A minibinder against an archaeal dephospho-CoA kinase

Target, the GTP-dependent dephospho-CoA kinase of a Thermoprotei archaeon: MPVTGMPERCLSLPPRLRPLLREAHRYFTSYTVEAPPREAVENTVSLVGSPTRLWLVGDVVCSNFLNHGYKPWACIVDLRSERHALPPGLRRLFLTSFGLVIEVENPPGMLCNEALEAVKRLAVQGPGLLMVKGEEDLLGLAVLLEAPIGSYLVYGIPPRRGIAIIPVNHENRAKARSLVELFEEANR

Starting binder, 68 residues: PSEDEIARARAARLSKSGKGVQFQDNPAPRLFKRVMDAVVPLERKLKRGAVTKAQHAVQFNALVAQLQ

A model of the two together, with the target as the first chain:
């Protein structure tokens, strides 16, 4: 069920700030794992202690965990790409792996309150799948802001640089808040 | 030990075992915070017109360059 409500406030990333957010994993206390997919998944779980602490952003990293038998707390994936529709098998994998499915709209370059509320809902009612209409790239900030302390944000580092694992701890949450303070309210 | 200390210890073992795990201890979280603390008031000055776009660009680029 999509999250619905009143007209939503969104925060917009000013284009001039994109260099600050490029390779954002370098500004957070984090880990990287460079290994073939099965080993990368297994080494991540060994590092964090349980897949139930994991909040994954991106269809590739999500499918790698699920295909190797590890169910994260959350998968956050793009629902709709007219030019890059998810293969039917991948869509089926995601929809059959999670009992809770939330759809949210998050326009490009924005971080909307609807997305933040969806992450809060996942924290309480998960494990679950968050399907994003629009752009999922800034949902990593939503995870850092709203997931339980002790969770881990995980995403792929382009190009072929492995995966990033960012602890959701007080230090990293504070850094995420400082970044979001630079965003501007967007009129919808 | 804290959850962060436990994870760091696991990461060290995984790294020593050749598992491709590296800890990115960013001792410059203070540098990042110092840069962001300077960027915030600069952005406010731009919004209220206290600096020109040209002045803002010079100062902003100098601050961001510190993170390179």
């Amino acid at each position: 069920m999509p999250v619905t409500g009143m007209p939503e406030r969104c925060l917009s990333l000013p284009p001039r700030l994109r260099p600050l957010l490029r390779e954002a994993h370098r500004y957070f206390t984090s880990y990287t794992v460079e290994a073939p997919p099965r080993e990368a998944v297994e080494n991540t779980v060994s590092l964090v202690g349980s897949p139930t602490r994991l909040w994954l952003v991106g269809d590739v990293v999500c499918s790698n965990f699920l295909n190797h038998g590890y169910k994260p707390w959350a998968c956050i994936v793009d629902l709709r790409s007219e030019r890059h529709a998810l293969p039917p098998g991948l869509r089926r994998l995601f929809l059959t792996s999670f009992g809770l499915v939330i759809e949210v709209e998050n326009p490009p370059g924005m971080l909307c309150n609807e997305a933040l509320e969806a992450v809060k809902r996942l924290a309480v009612q998960g494990p679950g799948l968050l399907m994003v209409k629009g752009e999922e790239d800034l949902l990593g900030l939503a995870v850092l802001l709203e997931a339980p302390i002790g969770s881990y944000l995980v995403y792929g580092i382009p190009p072929r640089r492995g995966i990033a694992i960012i602890p959701v701890n007080h230090e990293n949450r504070a850094k995420a808040r400082s970044l979001v303070e630079l965003f501007e309210e967007a009129n919808r | 030990p804290s959850e962060d200390e436990i994870a760091r210890a696991r990461a060290a073992r995984l790294s020593k075992s050749g598992k491709g795990v590296q800890f990115q201890d960013n001792p410059a979280p203070r540098l990042f915070k110092r840069v962001m603390d300077a960027v915030v008031p600069l952005e406010r000055k731009l919004k209220r017109g206290a600096v020109t776009k040209a002045q803002h660009a010079v100062q902003f680029n100098a601050l961001v360059a510190q993170l390179q």

The site included an exposed target strand around Tyr31 to Val33, which the binder's short strand paired with. The binder's first helix lay against target Tyr31 and Leu47, while its second and third covered a helical patch around target Arg16, Leu20 and Tyr27. All structures and binding changes here were computed by a model, and none was measured. Each trial altered the reference, the best binder so far.

Trial 1 changed binder Arg8 to Ser, Phe32 to Trp and Phe60 to Tyr. Arg8 had made a backbone hydrogen bond to target Tyr31, Phe32 had rested on target Tyr27, and Phe60 on target Arg16, Leu17 and Leu20. Grafting these onto the reference loosened its predicted grip. Ser8 lost the bond, Trp32 lay on target Leu20, Glu23 and Arg26 instead, and Tyr60 traded target Leu17 for a backbone bond to Arg16. The larger rings may have fitted poorly, though no substitution was isolated.

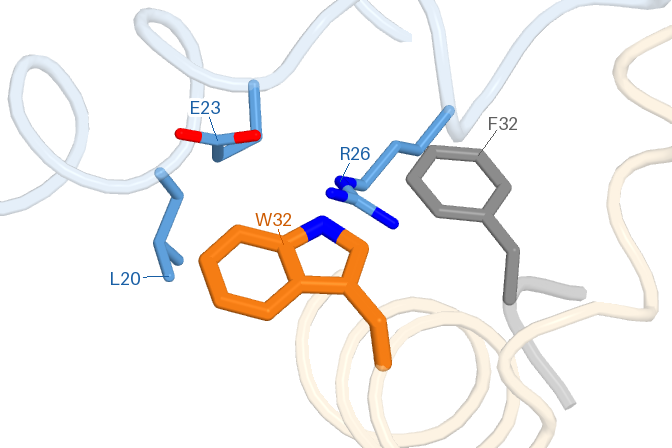
Binder Phe32 to Trp near target Leu20, Glu23 and Arg26, old binder overlaid on the new pose, with the old side chain gray, the new orange and the target blue. The close-ups each come from a single predicted structure, whose polar contacts are dashed; some don't hold up in repeat predictions, and the text doesn't count them.

Trial 2 changed binder Lys19 to Ile, Asn26 to Ser and Leu46 to Ile. Lys19 had touched and hydrogen-bonded target Asn43, Asn26 had bonded the backbone of target Arg26, and Leu46 had grazed target Arg16. The set was a non-event for predicted binding. Ile19 still touched Asn43, but both bonds disappeared, suggesting that they were dispensable or offset by new contacts elsewhere.

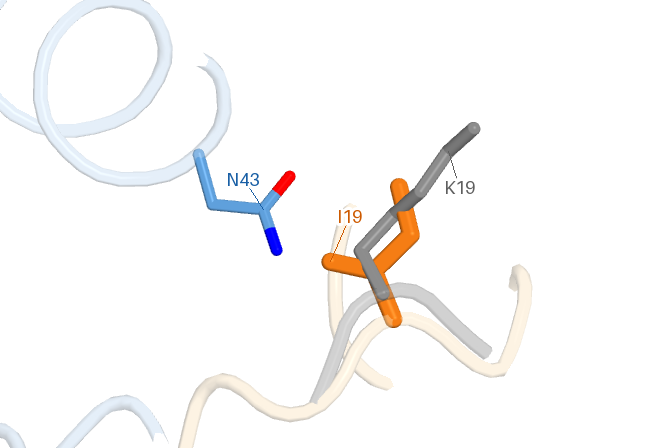
Binder Lys19 to Ile beside target Asn43.

Trial 3 changed binder Asp4 to Gly, Lys19 to Tyr and Val64 to Trp. Asp4 had bonded target Asn169, Lys19 had met target Asn43, and Val64 had brushed target Leu20. This variant was predicted to bind far less strongly than the reference. Tyr19 kept its contacts and Trp64 reached target Pro19 and Leu20, but Gly4 lost its bond, as did binder Gly20 with target Glu34. Glycine may have destabilized the first helix, or the added bulk may have disturbed the fit.

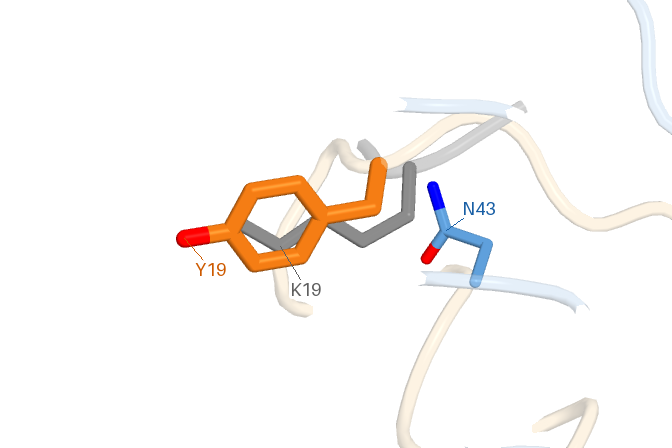
Binder Lys19 to Tyr beside target Asn43.

Trial 4 changed binder Asp4 to Ile, Arg10 to Phe and Lys47 to Arg. Asp4 and Arg10 had bonded target Asn169 and Leu47 respectively, while Lys47 had no stable partner. With these introduced, the design became a weaker binder in the model. Arg47 bonded the backbone of target Glu181 to Phe183, and Phe10 touched target Ser46 and Leu47. However, the first helix lost its hydrogen bonds and the salt bridge from binder Glu3 to target Arg53, which perhaps outweighed those gains.

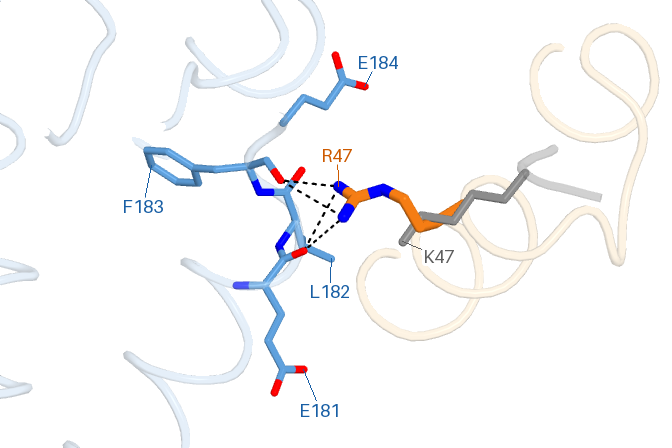
Binder Lys47 to Arg near target Glu181 to Glu184, old binder overlaid on the new pose.

Trial 5 changed binder Lys19 to Ser, Val21 to Ser and Leu67 to Tyr. These had touched target Asn43, Val33 and, faintly, Leu20 respectively. Put simply, the binder was expected to stick less tightly. None of the new side chains made firm contact, and backbone bonds to target Thr32 and Glu34 vanished. Losing valine, a good strand former, plausibly loosened the pairing.

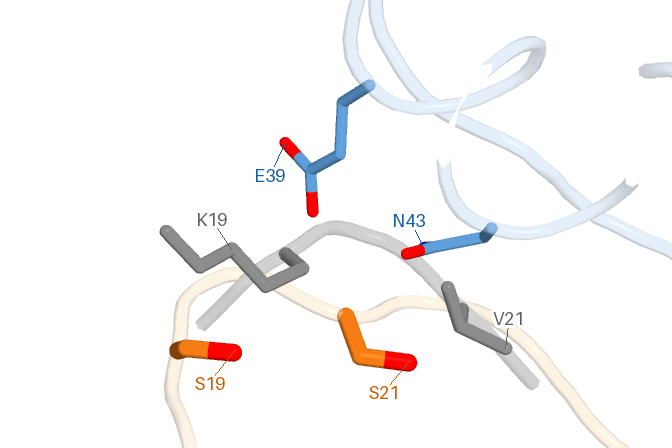
Binder Lys19 to Ser and Val21 to Ser near target Glu39 and Asn43, old binder overlaid on the new pose.

Trial 6 changed binder Gly20 to Tyr, Phe23 to Met and Leu67 to Met. Gly20 had paired with the backbone of target Glu34, Phe23 had covered target Thr29 and Tyr31, and Leu67 had skimmed target Leu20. Together they loosened the modelled grip. Tyr20 touched target Glu34, Ala35 and Glu39 but lost the backbone bond, and Met23 kept only Tyr31. The loop entering the strand may depend on glycine's flexibility.

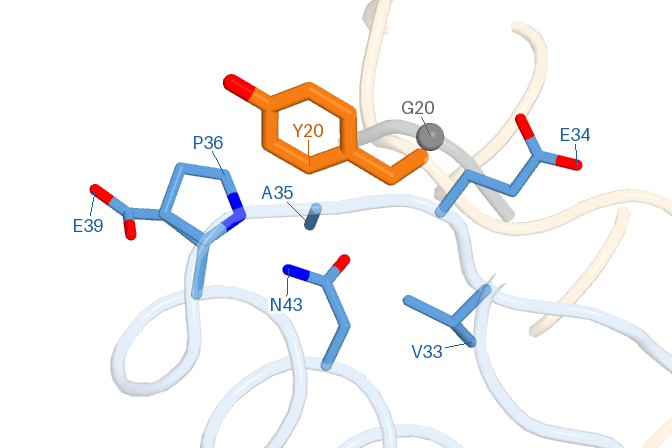
Binder Gly20 to Tyr near target Glu34, Ala35 and Glu39.

Trial 7 changed binder Asp4 to Gln, Gln22 to Tyr and Lys47 to Ile. Asp4 had bonded target Asn169, Gln22 had paired with the backbone of target Thr32, and Lys47 had lacked a partner. The set was a large gain for predicted binding and became the reference. Gln4 made only glancing contacts, Tyr22 kept the pairing and leaned on target Glu34, and Ile47 settled against target Leu182. A nonpolar side chain probably suited that leucine better than a charged one, but the credit could not be divided.

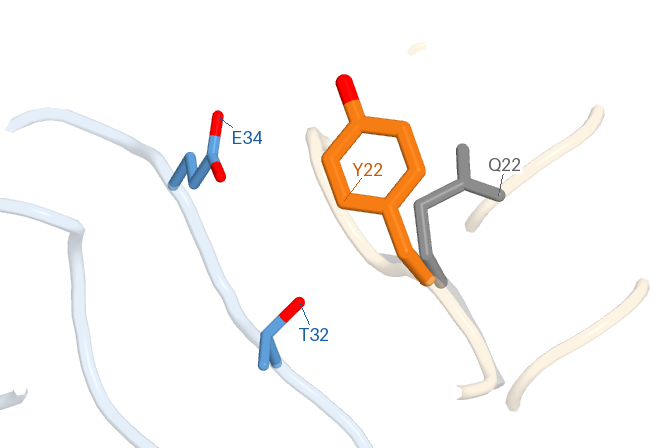
Binder Gln22 to Tyr beside target Thr32 and Glu34.

Trial 8 changed binder Ala7 to Val, where alanine had only grazed target Tyr31, Leu47 and Tyr152. The variant was predicted to bind about as strongly as the reference. Val7 packed against Tyr31 and Leu47, so there seemed to be room here but little reward for filling it.

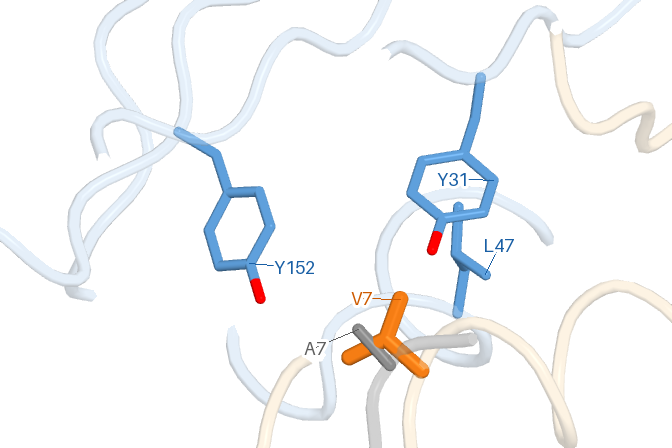
Binder Ala7 to Val among target Tyr31, Leu47 and Tyr152.

Trial 9 changed binder Gln4 to Asp, restoring the original residue where glutamine had brushed target Thr29, Tyr31 and Asn169. The design became neither tighter nor weaker in the model. The bond to Asn169 returned, apparently worth little, and Gln4 was therefore an unlikely source of the earlier gain.

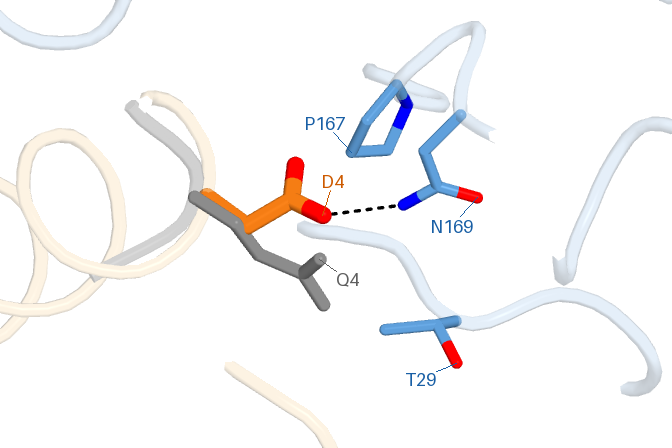
Binder Gln4 to Asp near target Thr29, Pro167 and Asn169.

Trial 10 changed binder Pro29 to Val in the second helix, where proline had scarcely reached target Arg26. This made the binder stick more tightly in the prediction, and it became the reference. Val29 packed against Arg26, and binder Asp37 gained a hydrogen bond to target Tyr27. Valine probably covered the arginine's nonpolar stem better, and removing proline may have let the helix settle.

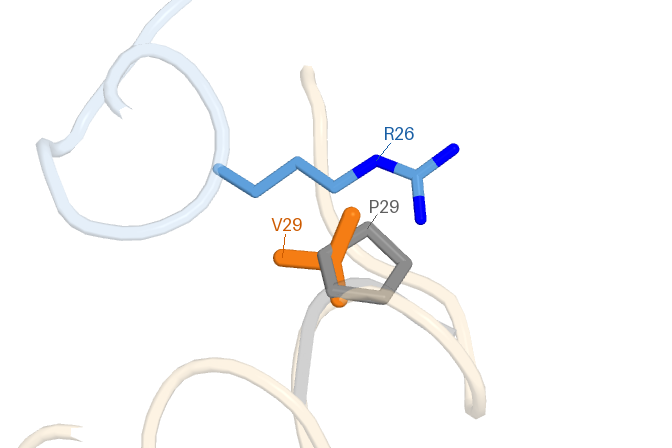
Binder Pro29 to Val beside target Arg26.

Trial 11 changed binder Ala7 to Phe, Phe32 to Ile and Arg44 to His. Ala7 now touched target Tyr31, Phe32 spanned target Leu20, Glu23, Arg26 and Tyr27, and Arg44 bonded target Ser178 and formed a salt bridge with Glu181. Grafting these on loosened the predicted grip. Phe7 added contact with target Leu47, Val48 and Tyr152, but Ile32 kept only Arg26 and His44 lost the salt bridge. Either loss, or crowding by Phe7, could have been responsible.

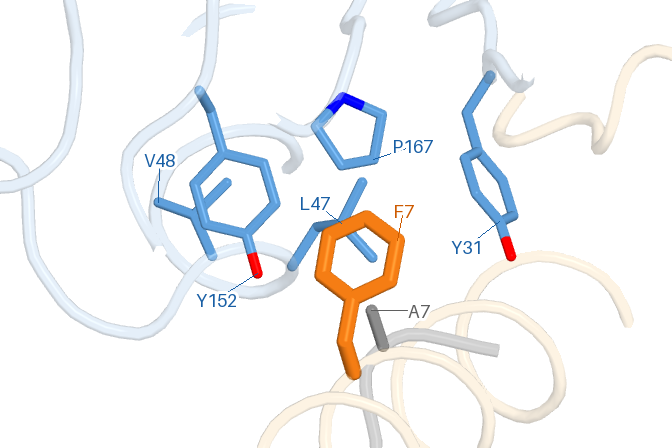
Binder Ala7 to Phe among target Tyr31, Leu47, Val48 and Tyr152.

Trial 12 changed binder Gly20 to Val, Phe23 to Glu and Lys33 to Gln. Gly20 had paired with target Glu34, Phe23 had covered target Thr29 and Tyr31, and Lys33 had lain on target Arg26 and Tyr27, near the like-charged Lys175. The set was a loss for computed binding. Gln33 removed that charge and bonded the target backbone, but the strand slipped: binder Val21 replaced Tyr22 opposite target Thr32, and Glu23 paired with target Ser30. This shift in register was a likely cause.

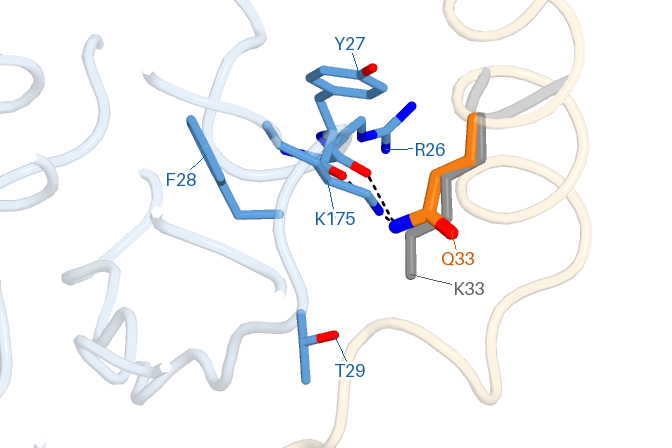
Binder Lys33 to Gln near target Arg26, Tyr27 and Lys175.

Trial 13 changed binder Tyr22 to Asn, where tyrosine had paired with target Thr32 and leaned on Glu34. Predicted binding stayed about level with the reference. Asn22 kept only the backbone bond, suggesting that the ring contributed little.

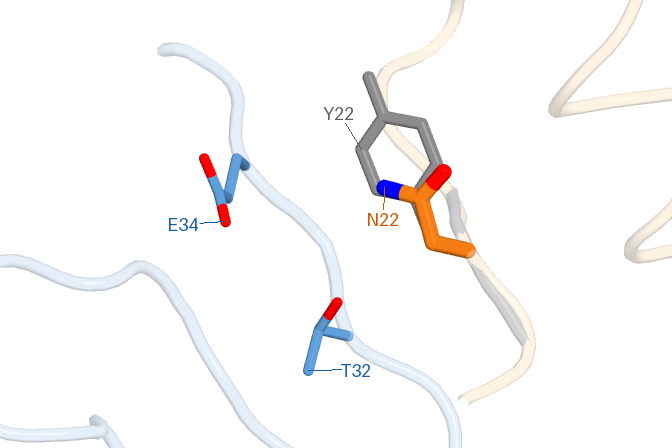
Binder Tyr22 to Asn beside target Thr32 and Glu34.

Trial 14 changed binder Glu3 to Leu, where glutamate had formed a salt bridge with target Arg53. The modelled binder became neither tighter nor weaker. Leu3 merely brushed target Gly150 and Tyr152, so the bridge appeared dispensable.

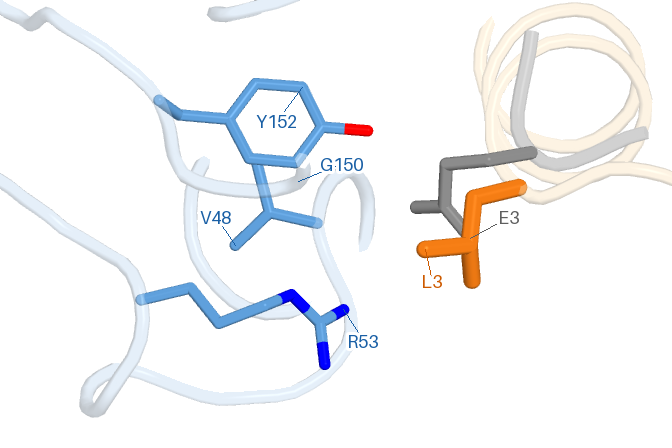
Binder Glu3 to Leu near target Arg53, Gly150 and Tyr152.

Trial 15 changed binder Glu3 to Arg, Tyr22 to Val and Phe32 to Met. Glu3 had bridged to target Arg53, Tyr22 had met target Thr32 and Glu34, and Phe32 had spanned target Leu20, Glu23, Arg26 and Tyr27. The binder was expected to stick less tightly. Val22 kept the backbone bond, but Arg3 sat close to Arg53 and Met32 lost Tyr27. Charge repulsion and the missing Phe32 ring were both plausible causes.

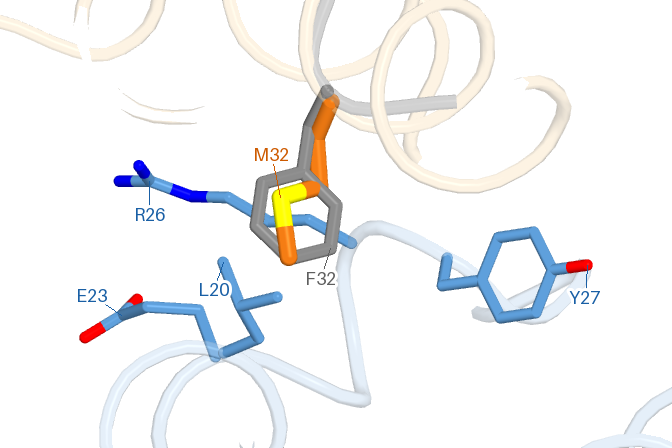
Binder Phe32 to Met near target Leu20, Glu23, Arg26 and Tyr27.

Trial 16 changed binder Tyr22 to Arg, again at the residue meeting target Thr32 and Glu34. The predicted grip was essentially unchanged. Arg22 held the backbone bond without forming a salt bridge to Glu34, further evidence that the backbone mattered most here.

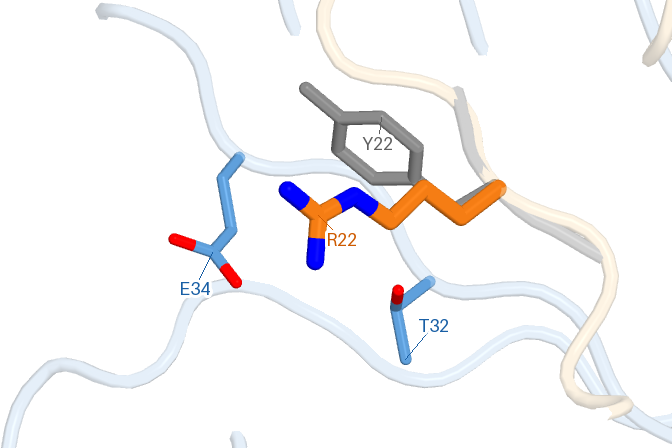
Binder Tyr22 to Arg beside target Thr32 and Glu34.

Trial 17 changed binder Ile47 to Val, where isoleucine had rested on target Leu182. This was a non-event for computed binding, although Val47 made no lasting contact. Removing Lys47 may thus have mattered more than touching Leu182, but no trial tested that directly.

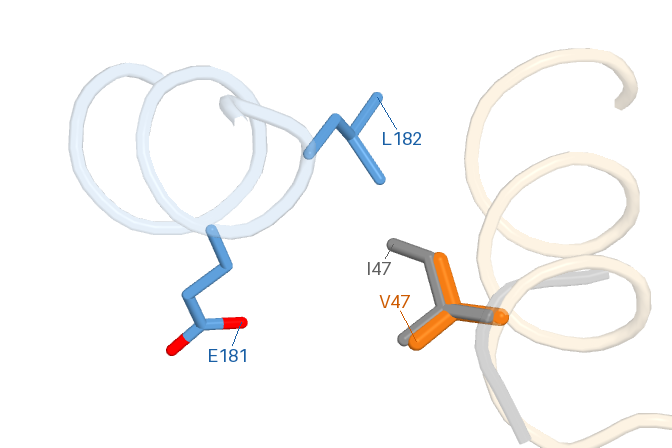
Binder Ile47 to Val near target Glu181 and Leu182.

Trial 18 changed binder Asp37 to Asn, where aspartate had hydrogen-bonded target Tyr27. The variant was predicted to bind about as strongly as the reference. Asn37 only grazed the tyrosine, so this bond was unlikely to explain the benefit of Val29.

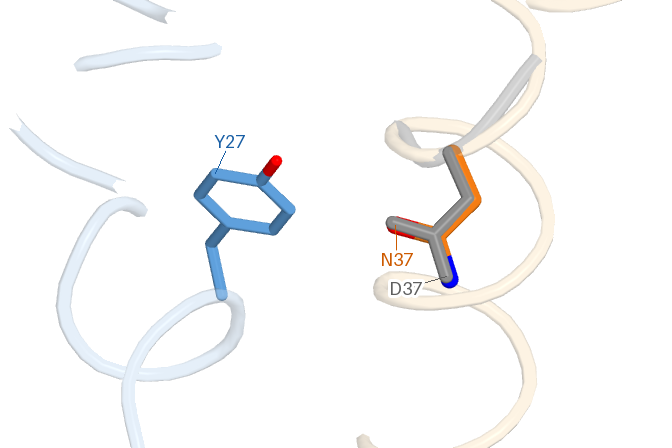
Binder Asp37 to Asn beside target Tyr27.

The best design came from trial 10 and carried Asp4 to Gln, Gln22 to Tyr, Pro29 to Val and Lys47 to Ile. Its interface was modelled with confidence, and its predicted binding was far better than the start's.

Final binder: PSEQEIARARAARLSKSGKGVYFQDNPAVRLFKRVMDAVVPLERKLIRGAVTKAQHAVQFNALVAQLQ

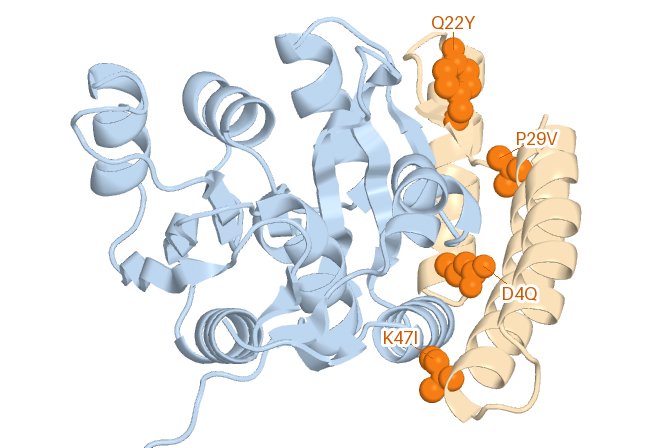
The final complex, target pale blue and binder pale orange, with side chains that differ from the start as orange spheres.

The predictions favored a binder strand held in register with target Ser30 to Glu34, with Gly20 leading in and nonpolar Val21 and Phe23 against target Val33 and Tyr31. On the helical patch they favored binder Phe32 and Phe60 over target Leu20 and its neighbors, Val29 against target Arg26, and Arg44 facing target Glu181. A nonpolar residue at binder position 47, near target Leu182, accompanied the largest gain. Of these side-chain preferences only Val29 was isolated, and the rest were inferred from combined substitutions.

Binder position 22 accepted varied side chains while its backbone stayed paired, and individual polar contacts at positions 3, 4 and 37 appeared optional. The predictions argued against replacing binder Gly20 or Phe32, putting polar residues at 21 or 23, or placing a positive charge beside target Arg53. Extra side-chain contacts did not make up for a disrupted strand pairing.